The target is a bacterial N-acetylglutamate synthase, or possibly one domain of it.

Target sequence: MNYNNRIFRGRTNSENGEVGGQTRFHYRQNDDRVWATYSGGEVVSGHLQGKVHADGSLEFVYHHENVDGELMAGRCVSTPSQDSAGTLVLKENWQWFTGDRTSGRSEVEEITDDS

Starting minibinder: MTPEERALYERALRFLRENGLTSSVKEAFREFARRNGLDAEELYDPEEPPGEFSPELFELFIAFAEAANRLAELRR

Here is the predicted structure of the unmutated complex.
């Protein structure tokens, strides 16, 4: 799986998450190293970095500033899948390192609209 | 919180009280990291692949984030 220059947006999230439908991710990759920036919705500016495994799954840490000015950090494991329309969807299990340190689940979907 | 985590948190609180967030949060953390002998660039540079993951830098960021969030909460 190559994630380089692929764009995703939030689809669903647990109530304790901050990524949503207006959050955009720009993924970059070199070999097994992945990193991305993300912003939109509740997220002012975010960064993630980690690894791509041979099966296409991701393990990464992330941090961002939210619209309330709070600084958030956590970790995530991301698994690629396809929905019934053939859209690439990343299914994510994440956990905060900050605040109440709770866990949640989210999905992000690939998009081709970079505007 | 471990004694080491507490020490980092207290250091971050002192830094933020003395220096504030008059610049962006990103710039404030870059300065805090520099004072702690670390380079924050790995956390914020979107143009290059990340270097080897630095648990030390990320732990410093977590302590900074907790301190900044606490001070913002107290100002309400």
């Amino acid at each position: 799986m190559n994630y380089n220059n692929r764009i995703f947006r939030g689809r669903t999230n647990s109530e304790n998450g901050e990524v949503g439908g207006q959050t955009r991710f720009h993924y970059r990759q070199n070999d097994d190293r992945v990193w991305a920036t993300y912003s939109g919705g509740e997220v002012v500016s975010g960064h993630l970095q980690g690894k791509v495994h041979a099966d296409g799954s991701l393990e990464f840490v992330y941090h961002h500033e939210n619209v309330d000015g709070e600084l958030m950090a956590g970790r995530c494991v991301s698994t690629p899948s396809q929905d019934s329309a053939g859209t690439l969807v990343l299914k994510e299990n994440w956990q905060w390192f900050t605040g109440d340190r709770t866990s949640g689940r989210s999905e992000v979907e690939e998009i081709t609209d970079d505007s | 919180m471990t004694p080491e985590e507490r020490a980092l948190y207290e250091r971050a609180l002192r830094f933020l009280r003395e220096n504030g967030l008059t610049s962006s949060v990103k710039e404030a953390f870059r300065e805090f990291a520099r004072r702690n002998g670390l380079d924050a660039e790995e956390l914020y540079d979107p143009e290059e692949p990340p270097g080897e993951f630095s648990p030390e830098l990320f732990e410093l960021f977590i302590a900074f984030a907790e301190a900044a969030n606490r001070l913002a909460e107290l100002r309400r």

All structures and outcomes here are a model's predictions, plausible but untested by experiment.

What happens if we change binder Glu42 to Ile and Phe58 to Tyr? Glu42, in a loop, grazes target Gln49, while Phe58, on helix 3, rests against target Val61, Tyr62, His63, Ala73 and Phe97.

Result: The mutant ranks worse than the starting design, which remains our reference. Ile42 still only grazes Gln49. Tyr58 hydrogen-bonds to target Tyr62 and His63 but stops packing against Tyr62 and Ala73. A hydroxyl may fit poorly in this largely nonpolar patch, though either substitution could be responsible.

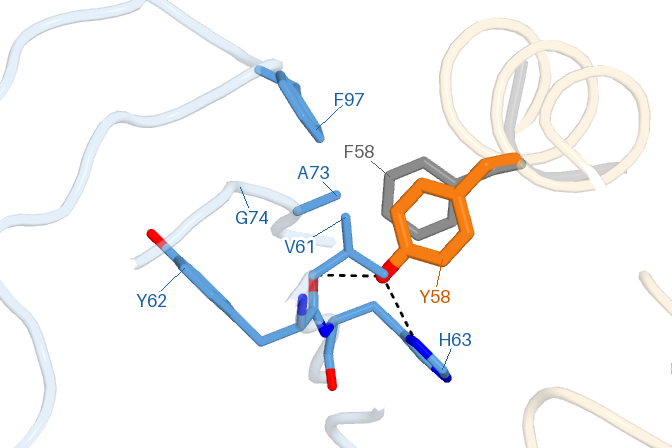
Binder Phe58 to Tyr near target Val61, His63 and Phe97, with the old side chain gray, the new one orange and target residues blue. Each close-up shows one of several predicted models, with close polar atoms joined by dashes; the description keeps to bonds found in a majority of the models.

How about Lys26 to Phe, on binder helix 2? The lysine has no lasting contact with the target.

Result: This is predicted to destabilize the complex. Phe26 reaches target His63, Glu65 and Leu71, but binder Phe58 loses His63, so the new ring may disturb existing packing.

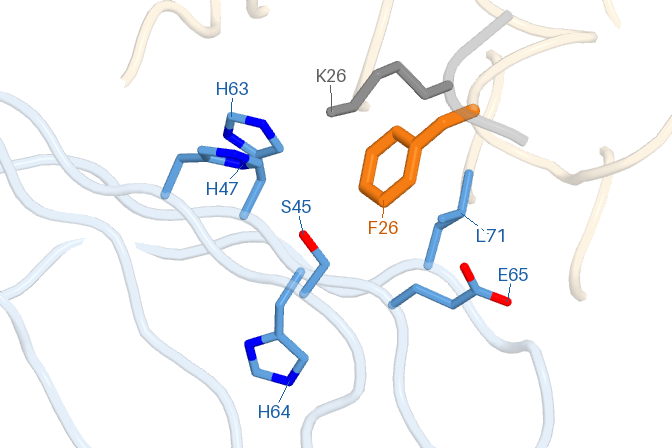
Binder Lys26 to Phe near target His63, Glu65 and Leu71.

Suppose we combine binder Tyr44 to Lys with Phe58 to Asn? Tyr44 lies in the loop against target His47 and His63, and Phe58 covers the patch from Val61 to Phe97.

Result: The pair ranks far worse. Lys44 finds no stable partner, Asn58 only brushes target Val61 and Phe97, and binder Leu43 loses its hold on His63. Removing both rings probably leaves too much surface uncovered.

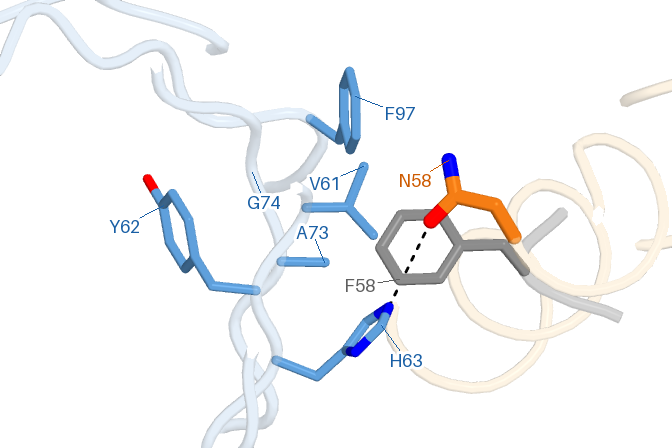
Binder Phe58 to Asn near target Val61, His63 and Phe97.

What does Leu43 to Ala do? This binder loop residue meets target His63 through both packing and a backbone hydrogen bond.

Result: A large destabilization is predicted. Ala43 merely skims target His47, and binder Phe58 also loses His63. Leucine's bulk likely helps seat the loop and its neighbors around that histidine.

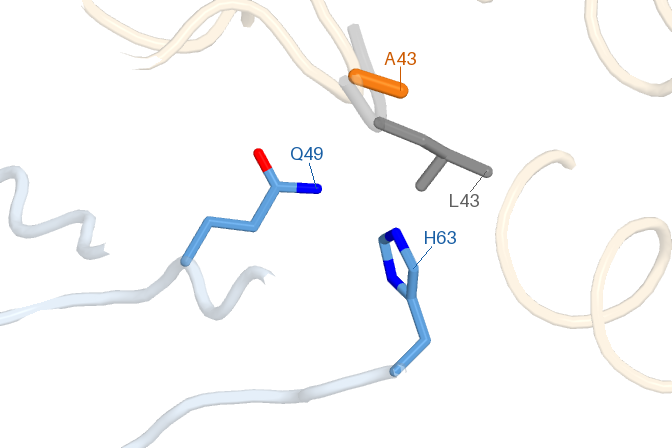
Binder Leu43 to Ala near target Gln49 and His63.

And binder Phe58 to Val, on its own? The ring being replaced spans target Val61, Tyr62, His63, Ala73 and Phe97.

Result: It ranks worse. Val58 keeps only Phe97, and binder Phe61 loses target Leu71. Valine is hydrophobic too, which suggests that this site also needs size and shape.

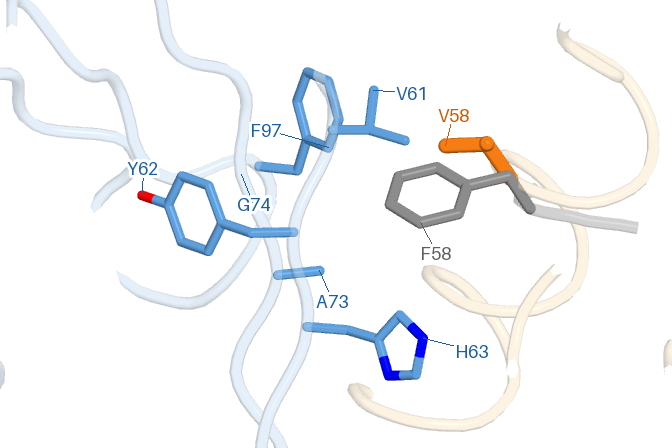
Binder Phe58 to Val near target Val61, Ala73 and Phe97.

What if the binder takes Tyr44 to His and Phe58 to Gln? Both original rings touch target His63, with Tyr44 also on His47 and Phe58 on the Val61 patch.

Result: The mutant is predicted to destabilize the complex greatly. His44 makes no persistent contact, and Gln58 hardly reaches target Val61 and Phe97. New hydrogen bonds elsewhere apparently cannot replace the lost packing, though we cannot divide the cost between the substitutions.

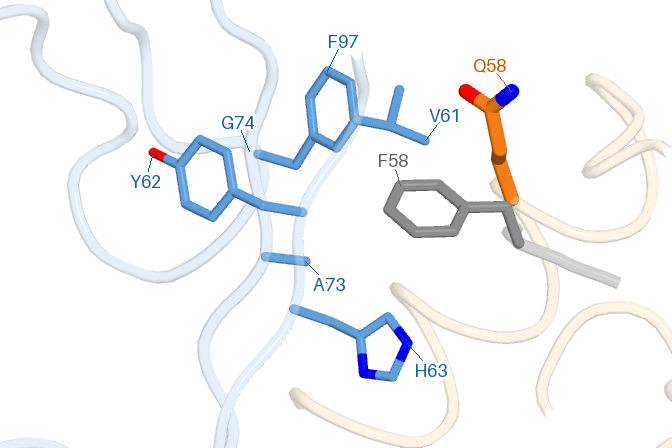
Binder Phe58 to Gln near target Val61, His63 and Phe97.

Where does Val25 to His take us? The valine, on binder helix 2, leans against target Leu71.

Result: This mutant ranks better and becomes the reference. His25 still rests on Leu71, so the contacts offer no clear explanation. Its polar ring may suit a spot beside target Glu65.

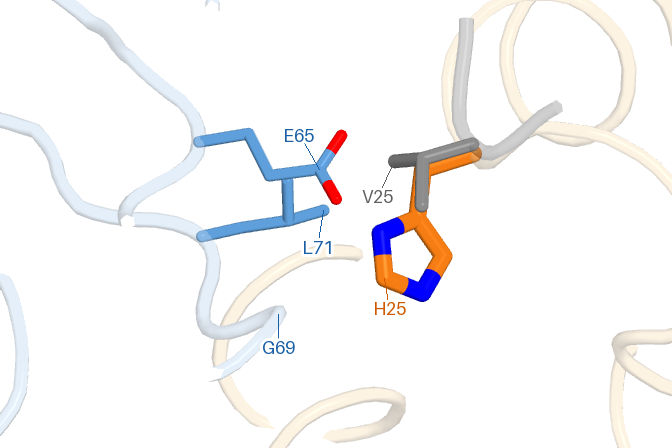
Binder Val25 to His near target Glu65, Gly69 and Leu71.

What follows from Asn69 to Tyr, on binder helix 3? The asparagine lies against target Glu70 and hydrogen-bonds to the backbone of Leu71.

Result: It ranks far worse than the new reference. Tyr69 keeps Glu70 but loses the hydrogen bond. A compact amide can pair with a strand's exposed backbone, where a long ring probably cannot take its place.

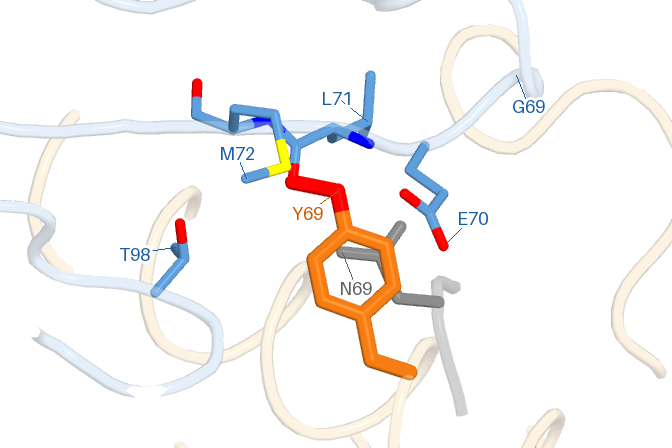
Binder Asn69 to Tyr near target Glu70 and Leu71.

Now, what of Leu43 to Tyr together with Pro49 to Glu in the binder loop? Leu43 holds target His63, and Pro49 sits against target Trp35.

Result: The ranking is about the same, and the reference stands. Tyr43 packs against His63 without the backbone bond. Glu49 keeps Trp35, hydrogen-bonds to target Asn30 and forms a salt bridge with Arg33, while binder Pro46 and Phe58 lose contacts. Gains and losses may cancel.

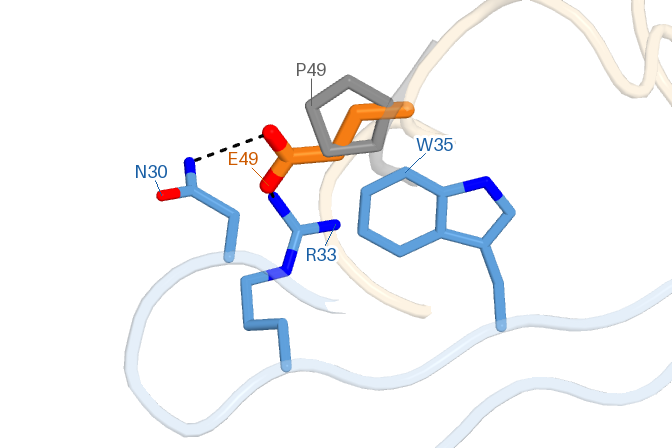
Binder Pro49 to Glu near target Asn30, Arg33 and Trp35.

How does the binder fare with Glu48 to Ile and Phe58 to Ser? Glu48, in the loop, just brushes target Trp35, and Phe58 fills the patch between Val61 and Phe97.

Result: The prediction is a much less stable complex. Ile48 stays marginal, and Ser58 retains only a faint touch on target Val61. The lost ring is the likelier cause, although this pair does not isolate it.

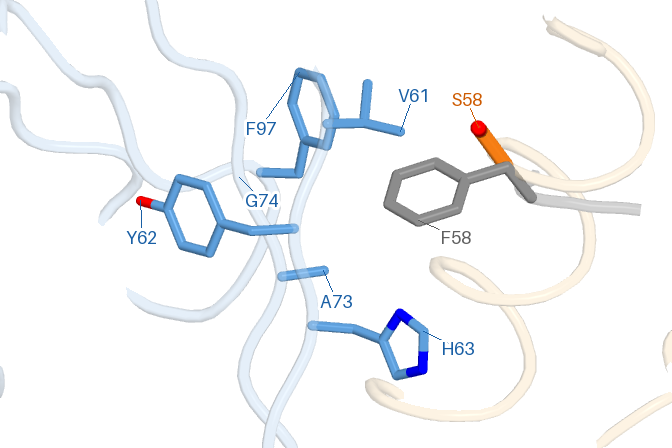
Binder Phe58 to Ser near target Val61, His63 and Phe97.

What comes of Glu66 to Leu, on binder helix 3? The glutamate lies along target Thr98 and hydrogen-bonds to the backbone of Gly99.

Result: Predicted stability is essentially unchanged, and we keep glutamate. Leu66 preserves the Thr98 contact without the hydrogen bond. That bond may be worth little here, perhaps because water competes for it.

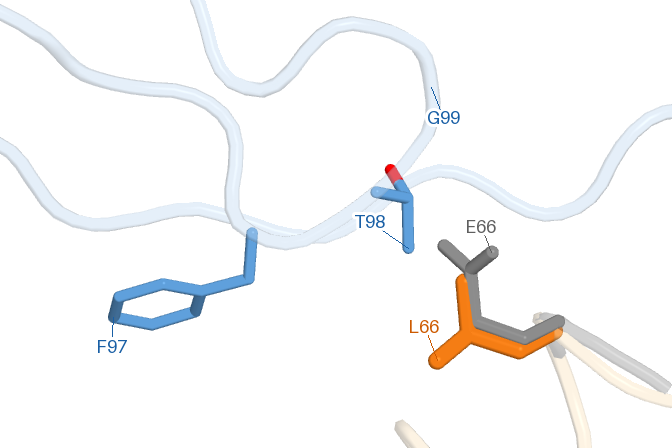
Binder Glu66 to Leu near target Thr98 and Gly99.

What about Glu47 to Asp in the binder loop? Glu47 forms a salt bridge with target Arg28.

Result: The mutant ranks about level, so the reference stays. The shorter Asp47 scarcely reaches Arg28, suggesting that this salt bridge contributes little.

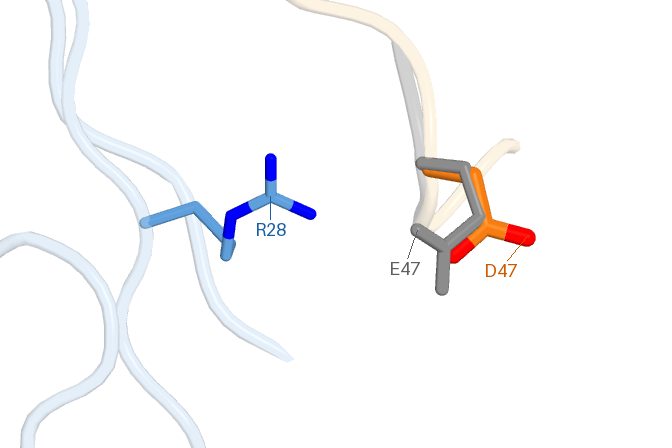
Binder Glu47 to Asp near target Arg28.

What should we expect from binder Lys26 to Glu with Phe61 to Tyr? In this reference, Lys26 lightly touches target Ser45 and His47, and Phe61, on helix 3, lies against target His63, Leu71 and Ala73.

Result: The pair is predicted to stabilize the complex, and both substitutions enter the reference. Glu26 has no settled target contact. Tyr61 keeps His63 and Ala73 but gives up Leu71, while binder Pro49 picks up target Asn30. These contacts do not explain the gain, and neither substitution can be credited alone.

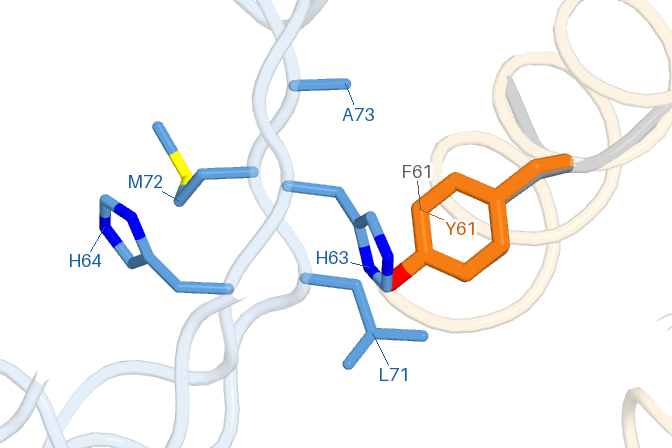
Binder Phe61 to Tyr near target His63, Leu71 and Ala73.

Does Glu73 to Arg, on binder helix 3, make a difference? The glutamate has no regular partner on the target.

Result: The ranking hardly moves, and Glu73 stays. Arg73 only grazes target Glu70, probably too loosely for the opposite charges to help.

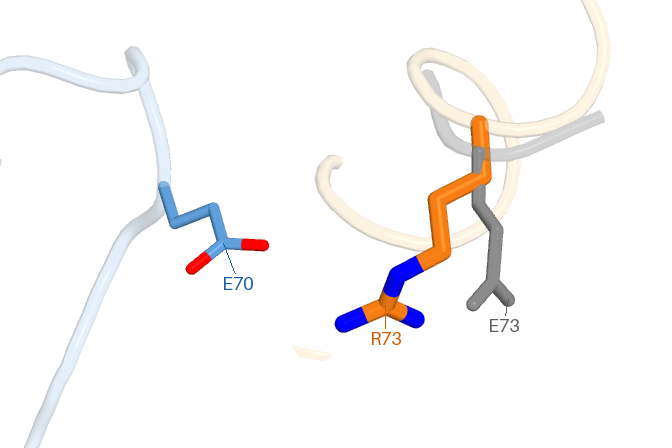
Binder Glu73 to Arg near target Glu70.

What happens with binder Phe58 to Ser and Tyr61 to Val? Both rings contact target His63 and Ala73, and Phe58 extends to Val61, Tyr62 and Phe97.

Result: This mutant ranks far worse. Ser58 hardly touches target Val61, and binder Val61 keeps only His63. The loop's backbone bonds to target His47 and His63 also disappear. A new salt bridge from binder Glu66 to target Arg101 seems a poor exchange for the aromatic packing.

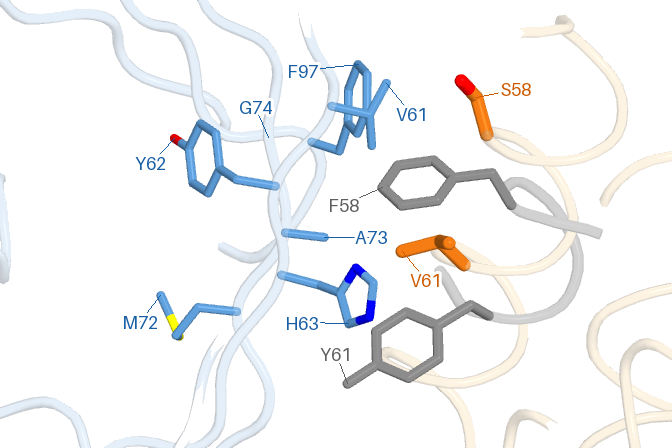
Binder Phe58 to Ser and Tyr61 to Val near target Val61, His63, Ala73 and Phe97.

And what of Glu42 to Pro in the binder loop? The glutamate makes only glancing contact with target Gln49.

Result: No clear change in stability is predicted, and the reference is kept. Pro42 gains a backbone hydrogen bond to Gln49, which apparently adds little at this peripheral position.

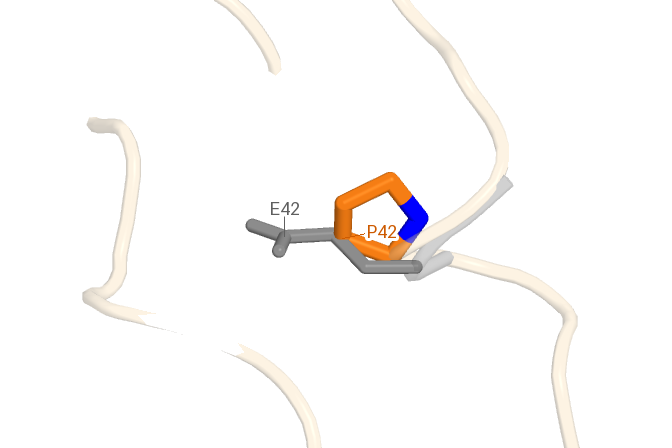
Binder Glu42 to Pro, with no target residue close enough to be drawn.

The best design overall carries Val25 to His, Lys26 to Glu and Phe61 to Tyr. It ranks better than the start, and its interface is modelled with confidence.

Final minibinder: MTPEERALYERALRFLRENGLTSSHEEAFREFARRNGLDAEELYDPEEPPGEFSPELFELYIAFAEAANRLAELRR

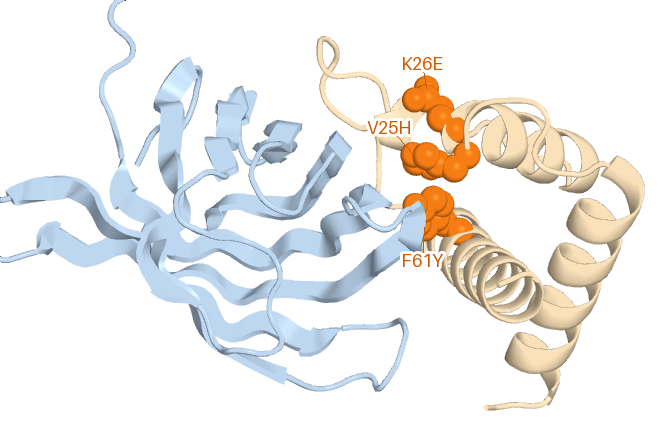
The final complex, with the target pale blue, the binder pale orange and the side chains that differ from the start as orange spheres.

So what does this target want? The predictions favor broad coverage of the strand surface around its Val61, His63 and Ala73, out to Phe97. On the binder, that means phenylalanine at 58, a bulky side chain such as leucine at 43, and probably aromatic rings at 44 and 61, which were changed only in pairs. Binder Asn69 supplies a compact hydrogen-bonding partner for the backbone of target Leu71. Histidine is favored at binder position 25, where in the final model it rests on target Leu71 and hydrogen-bonds to Glu65. Glu26 and Tyr61 are favored as a pair.

Binder positions 42, 47, 66 and 73 tolerate their single substitutions without benefit. The predictions argue against small or polar replacements at 58, alanine at 43, phenylalanine at 26 and tyrosine at 69, and against trading central packing for polar contacts at the edge.